# Reading a nanobody interface on an actinomycete toxin

An arginine leads into a loop of leucine, proline and glycine on the target, a toxin from Actinomycetes. Beside this loop lie a short helix and several strands, which complete the site for our nanobody binder. All structures and binding effects described here are predicted by computation, and none is measured.

Target sequence: MAIEYTESAAKHGLTQPEATHVMLNYRWKVEKFGEPRLPGLPAPDLYIGASPSGQMLEVMSYRQEPRDLVIFHVMPLRTKIRNQALDELERRSNQQ

Starting nanobody: QVQLQESGGGLVQAGGSLRLSCAASGSTLRNDIFGWYRQAPGKQREFVAISIARSIKYAGSVKGRFTISRDNAKNTVYLQMNSLEPEDTAVYYCNVLFSLDGYWGQGTQVTVSA

Predicted starting complex, target first:
Amino acid sequence: MAIEYTESAAKHGLTQPEATHVMLNYRWKVEKFGEPRLPGLPAPDLYIGASPSGQMLEVMSYRQEPRDLVIFHVMPLRTKIRNQALDELERRSNQQ
Amino acid sequence: QVQLQESGGGLVQAGGSLRLSCAASGSTLRNDIFGWYRQAPGKQREFVAISIARSIKYAGSVKGRFTISRDNAKNTVYLQMNSLEPEDTAVYYCNVLFSLDGYWGQGTQVTVSA
């Protein structure tokens, strides 16, 4: 698996190891979260969890064909994103 | 804040070539997802090529004729268009995903005459 970490992901001062830690040890994961971020792409995957230092982060990525992963958004968890993720997970558990 | 400026469009005869450029400013882009899109008169905007990490997706109608690339030193992305056809006539836009937003240029007109 090739992992790419974009300048956009890095802009909040968080590192690729911190983001991948959250992706491997997430508290919540929402595949195809929200709306597509660019025309021609699906909605991205969202991961929420603690970094190695214990800080809660939100991480968004695109998975491209079986071997590529792009992490394009990493920042401290926002309440709005947490609420949207939990609402969506509840909606999916009710099967619509 | 990212700003994008396309250039390189123009009038070309069928079978010809053009290279479009998209210069970014406001931030240095690295590994960021970017793409080229086009909109012909009376049609919806469609993707032409998207670079996602090391993977590149091309629209079926342009495969083998168009090539997307990047010059990190110039903070610029390119679309090389070969074997142009009248059906390629459109306004071409570049786009980059930065943070949760897509940033668009203003577009450059490409006109391919028979």

Numbering runs sequentially along each chain rather than following an antibody scheme. Mutations are always in the binder, and each variant is built from and compared with the current lead, initially the starting nanobody.

## The short helix

Q: What happens when D32E in CDR1 is paired with F98Y in CDR3?

A: Predicted binding is improved, and this variant becomes the current lead. Like the aspartate, binder Glu32 hydrogen-bonds to the backbone of target Glu7 and Ser8, but it adds another bond to Ser8. Binder Tyr98 keeps the phenylalanine's packing against Ser8 and loses that against Glu7. The longer acid may fit the start of the helix better, though neither mutation can be credited alone.

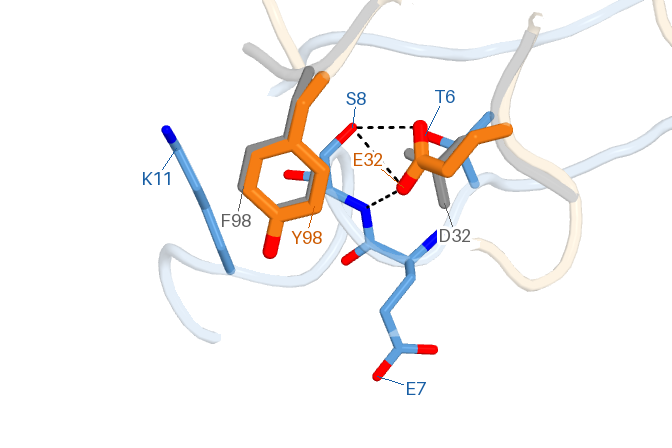
D32E and F98Y beside target Thr6, Glu7, Ser8 and Lys11, with old side chains gray, new ones orange and target residues blue. The close-ups each come from a single predicted structure, whose polar contacts are dashed; only those that persist from model to model count as bonds in the text.

Q: How does E32N fare at the same CDR1 position?

A: It reduces predicted binding. Asparagine keeps only the hydrogen bond to the target's Glu7 backbone, losing the bonds to Ser8 and the packing against Thr6 and Ser8. The first turn of a helix exposes backbone NH groups, which probably suit a carboxylate better than a neutral amide.

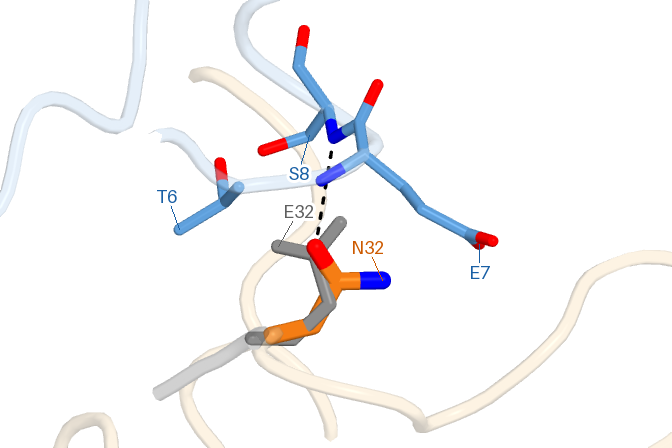
E32N with target Thr6, Glu7 and Ser8.

## The strands and their borders

Q: What does S55D do in CDR2?

A: Predicted binding is essentially unchanged, so the lead keeps serine. Both residues rest against target Gln64, and aspartate adds a hydrogen bond to it. That bond may merely replace one to water.

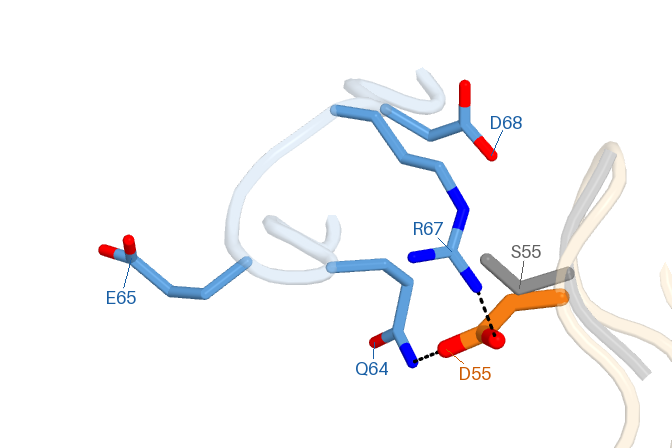
S55D with target Gln64, Glu65, Arg67 and Asp68.

Q: And A53V, also in CDR2?

A: This too leaves predicted binding about the same, and it is not kept. Valine contacts target Glu4 and Val70 just as alanine does, so its extra bulk finds no new partner.

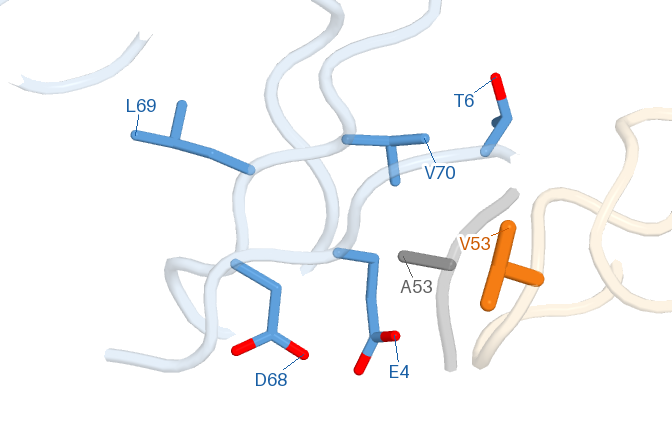
A53V with target Glu4, Thr6, Asp68 and Val70.

Q: What about A53G?

A: Glycine improves predicted binding and joins the current lead. It gives up most of alanine's contact with target Glu4 and Val70, but binder Ile52 gains packing against target Tyr62, and binder Lys57 bonds to the target's Gly40 backbone. That bond also appears with A53V, so it is unlikely to be the whole explanation. Glycine's backbone freedom may let CDR2 settle better.

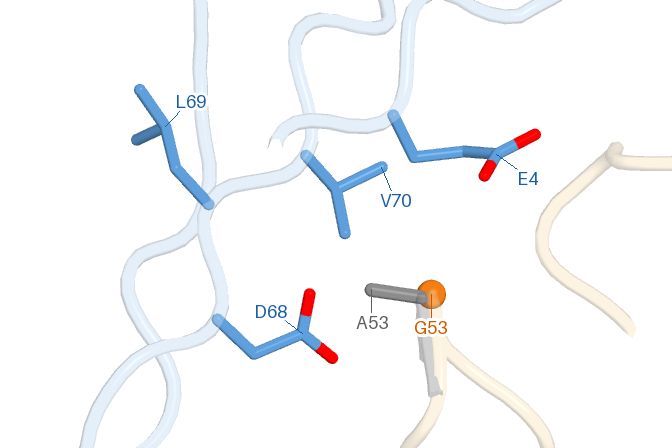
A53G with target Glu4, Asp68, Leu69 and Val70.

Q: Over in CDR1, what follows from T28S?

A: Predicted binding is effectively unchanged, and threonine stays. Either residue only grazes target Glu7, leaving the lost methyl group little to influence.

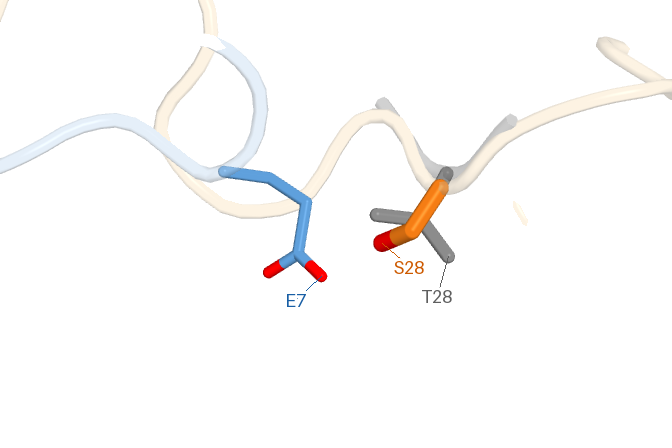
T28S with target Glu7.

Q: How does CDR2 respond to I52Q?

A: Predicted binding is sharply reduced. Binder Ile52 lies against target Tyr62, Gln64 and Val70, whereas the glutamine variant yields no reliable bound structure. Its contacts therefore cannot be read, but burying a polar amide on this largely nonpolar patch is plausibly costly.

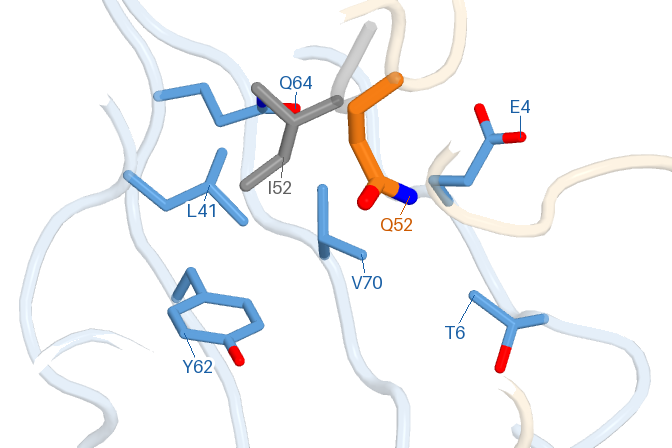
I52Q with target Leu41, Tyr62, Gln64 and Val70.

Q: What if the mutation is I52L?

A: Predicted binding stays about level, and the lead retains isoleucine. Leucine covers the same target residues, Tyr62, Gln64 and Val70, suggesting that hydrophobic character matters more here than exact branching.

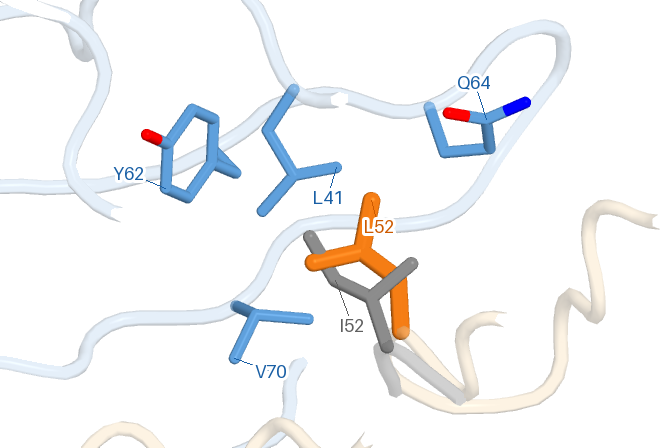
I52L with target Leu41, Tyr62, Gln64 and Val70.

## The rim of the site

Q: What is the effect of N31L in CDR1?

A: A large reduction in predicted binding follows. Binder Asn31 hydrogen-bonds to the backbone of target Tyr5 and Glu7 and rests against Thr6, while leucine makes no lasting contact. Exposed backbone offers polar partners that a hydrocarbon side chain cannot use, which probably explains the loss.

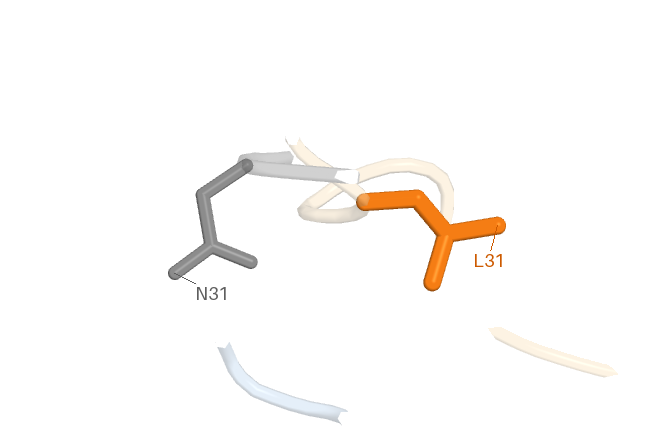
N31L, with the old binder laid onto the new pose and no target residue near enough to draw.

Q: How do R30L in CDR1 and L97F in CDR3 fare together?

A: The pair strongly reduces predicted binding. Binder Arg30 forms a salt bridge with target Glu7, and leucine hardly reaches that region. At binder position 97, phenylalanine still contacts target Arg37 and Leu38 but trades Phe72 for Leu41. The lost charge pair, the bulkier ring or both could be responsible.

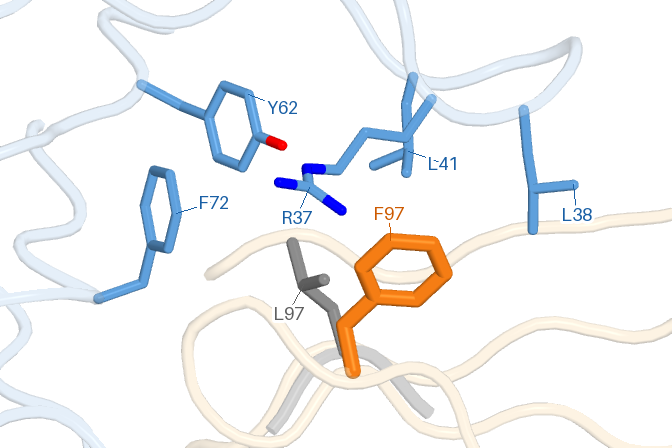
L97F with target Arg37, Leu38, Leu41, Tyr62 and Phe72.

Q: What does R54N do in CDR2?

A: It leaves predicted binding roughly unchanged and is not carried forward. Binder Arg54 lies against target Ala2 and Asp68, which asparagine only brushes. Despite the acids nearby, arginine has no salt bridge in the current lead, perhaps explaining why it can be spared.

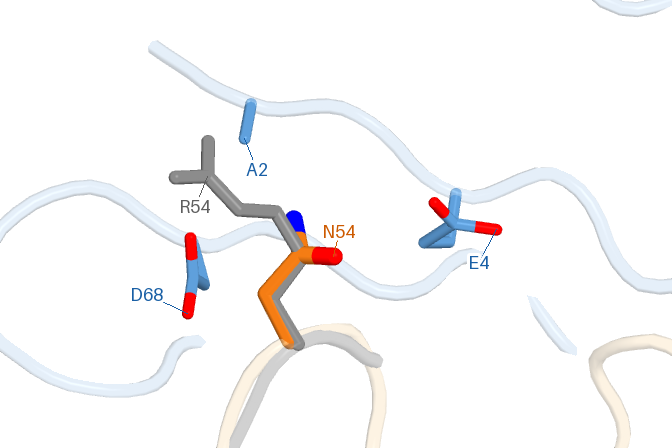
R54N with target Ala2, Glu4 and Asp68.

Q: And Y98N in CDR3?

A: Predicted binding is greatly reduced. Both side chains touch target Ser8, so that contact does not explain the result. Elsewhere, binder Asn31 loses its contacts with target Thr6 and Glu7, and binder Ser99 leaves target Lys11. The aromatic ring may support the binder's loops against the helix.

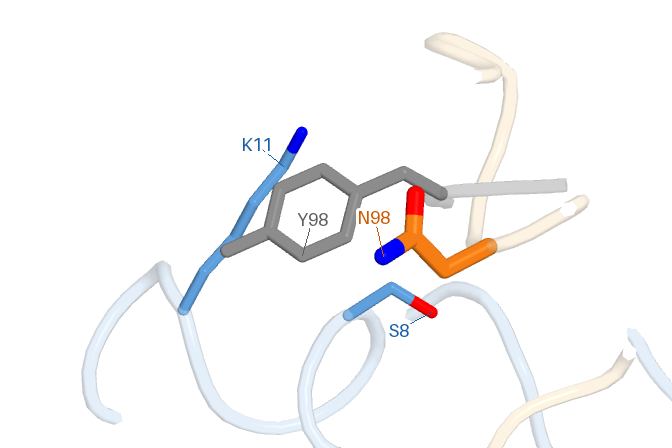
Y98N with target Ser8 and Lys11.

## The target loops and neighbouring surfaces

Q: What happens with G102I in CDR3?

A: Predicted binding is improved, making this the current lead. Glycine has no stable contact, while isoleucine packs against target Arg37 and Leu38. In the binder's framework, Tyr37 also gains contact with target Leu38, and Phe47 with target Pro39. Some contacts with target Gly40 go, but covering more of the loop's nonpolar surface probably outweighs them.

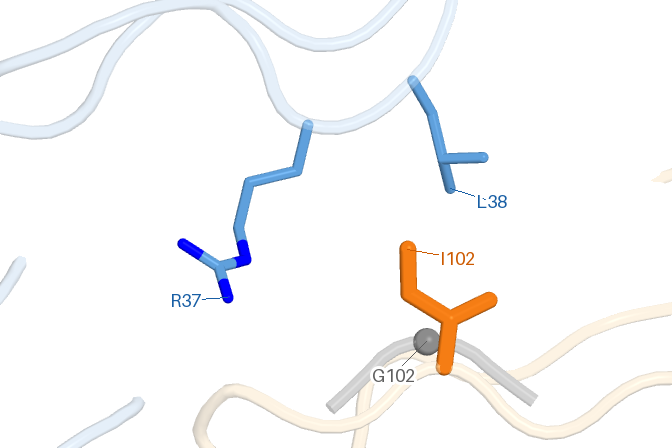
G102I with target Arg37 and Leu38.

Q: How does S55N fare in CDR2?

A: There is no real change in predicted binding, so serine remains. In this lead, binder Ser55 touches target Gln64, bonds to the Glu65 backbone and uses its own backbone to bond to Asp68. Asparagine keeps the Gln64 contact and a bond to Asp68. Small polar residues seem interchangeable here.

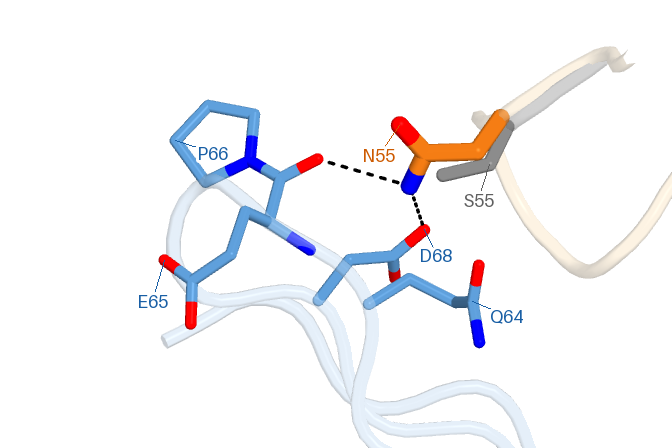
S55N with target Gln64, Glu65, Pro66 and Asp68.

Q: What comes of combining R54K in CDR2 with N95Y at the base of CDR3?

A: Together they reduce predicted binding. Tyrosine packs against target Leu38, which asparagine scarcely meets. Lysine, however, loses most of arginine's contact with target Ala2 and Asp68, and binder residues 54 and 55 both lose backbone bonds to Asp68. The earlier tolerance of R54N casts some suspicion on the tyrosine, but neither mutation is tested alone.

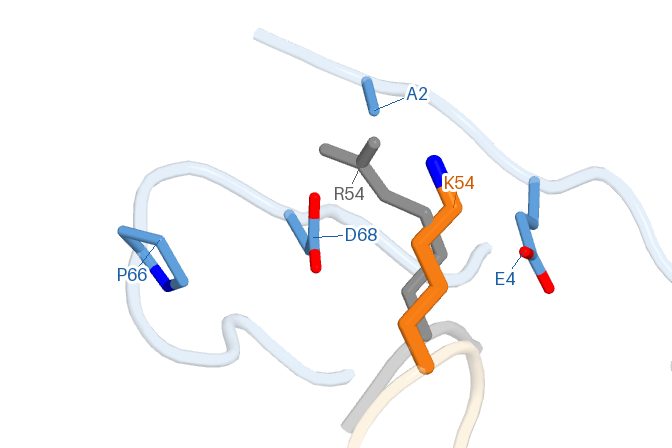
R54K with target Ala2, Glu4, Pro66 and Asp68.

Q: What does L100F do in CDR3?

A: Predicted binding is reduced. Phenylalanine preserves leucine's backbone bond to target Arg37 and its packing against Met60 and His73, but no longer packs against Arg37. A flat, rigid ring may fit this niche less well.

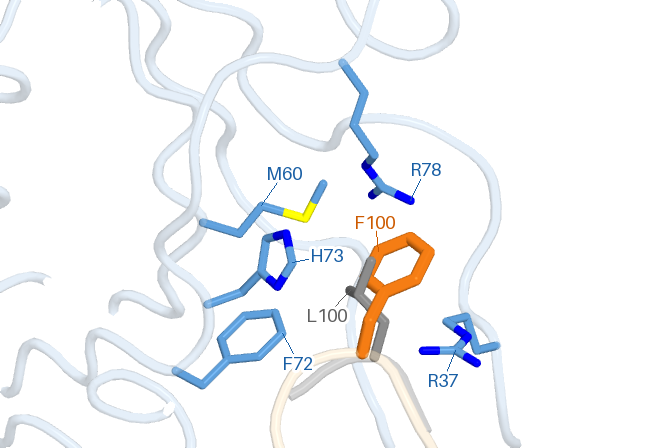
L100F with target Arg37, Met60, Phe72, His73 and Arg78.

Q: Back in CDR1, what is the result of E32G?

A: The mutation reduces predicted binding. Glutamate's hydrogen bonds to target Glu7 and Ser8 disappear, and glycine only skims Thr6. Binder Thr28 picks up bonds to Glu7, apparently too little to compensate. As with E32N, the helix seems to miss the carboxylate.

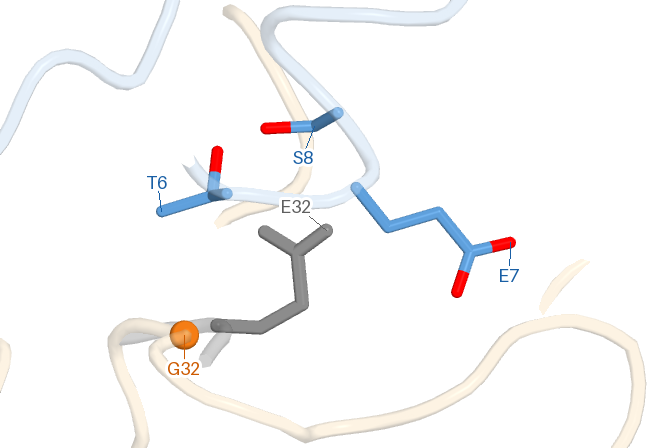
E32G with target Thr6, Glu7 and Ser8.

Q: How do I52V in CDR2 and Y98F in CDR3 work together?

A: Predicted binding is about unchanged, and neither is kept. Valine loses target Leu41 but holds Tyr62, Gln64 and Val70, while phenylalanine meets target Ser8 as tyrosine does. Unless opposing effects cancel, a smaller aliphatic residue suffices at binder position 52, and the hydroxyl at 98 is dispensable.

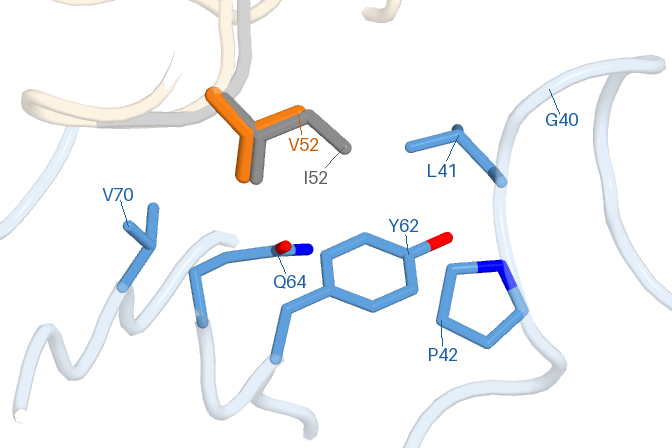
I52V with target Gly40, Leu41, Tyr62, Gln64 and Val70.

## The whole interface

The best design carries D32E, A53G, F98Y and G102I. Its predicted binding is greatly improved over the start, and its interface is modelled with confidence.

Final nanobody: QVQLQESGGGLVQAGGSLRLSCAASGSTLRNEIFGWYRQAPGKQREFVAISIGRSIKYAGSVKGRFTISRDNAKNTVYLQMNSLEPEDTAVYYCNVLYSLDIYWGQGTQVTVSA

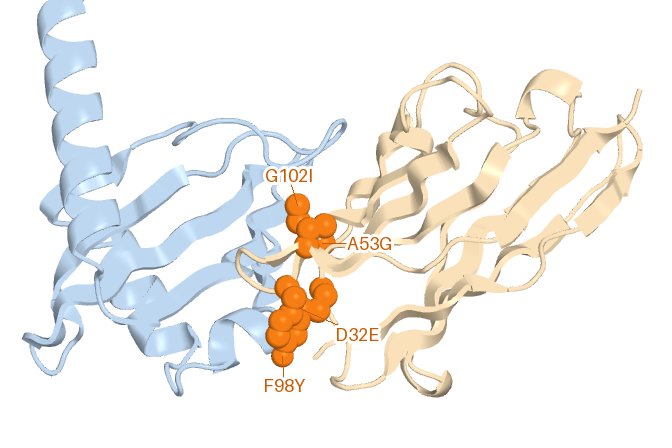
The final complex, with the target pale blue, the binder pale orange and side chains that differ from the start as orange spheres.

At the target's helix, the predictions favor glutamate at binder position 32 for hydrogen bonding to Glu7 and Ser8, with asparagine at 31 and an aromatic ring at 98. On the strands, they favor an aliphatic residue at binder position 52 against target Tyr62 and Val70, followed by glycine at 53. Around target Arg37 and Leu38, they favor isoleucine at binder position 102 and leucine at 100, which also reaches target Met60 and His73. Binder positions 28, 54 and 55 tolerate the single polar substitutions tried.

The predictions argue against leucine at binder position 31, asparagine or glycine at 32, glutamine at 52, asparagine at 98 and phenylalanine at 100. The pairs R30L with L97F and R54K with N95Y are also disfavored, though the share of each mutation is unknown.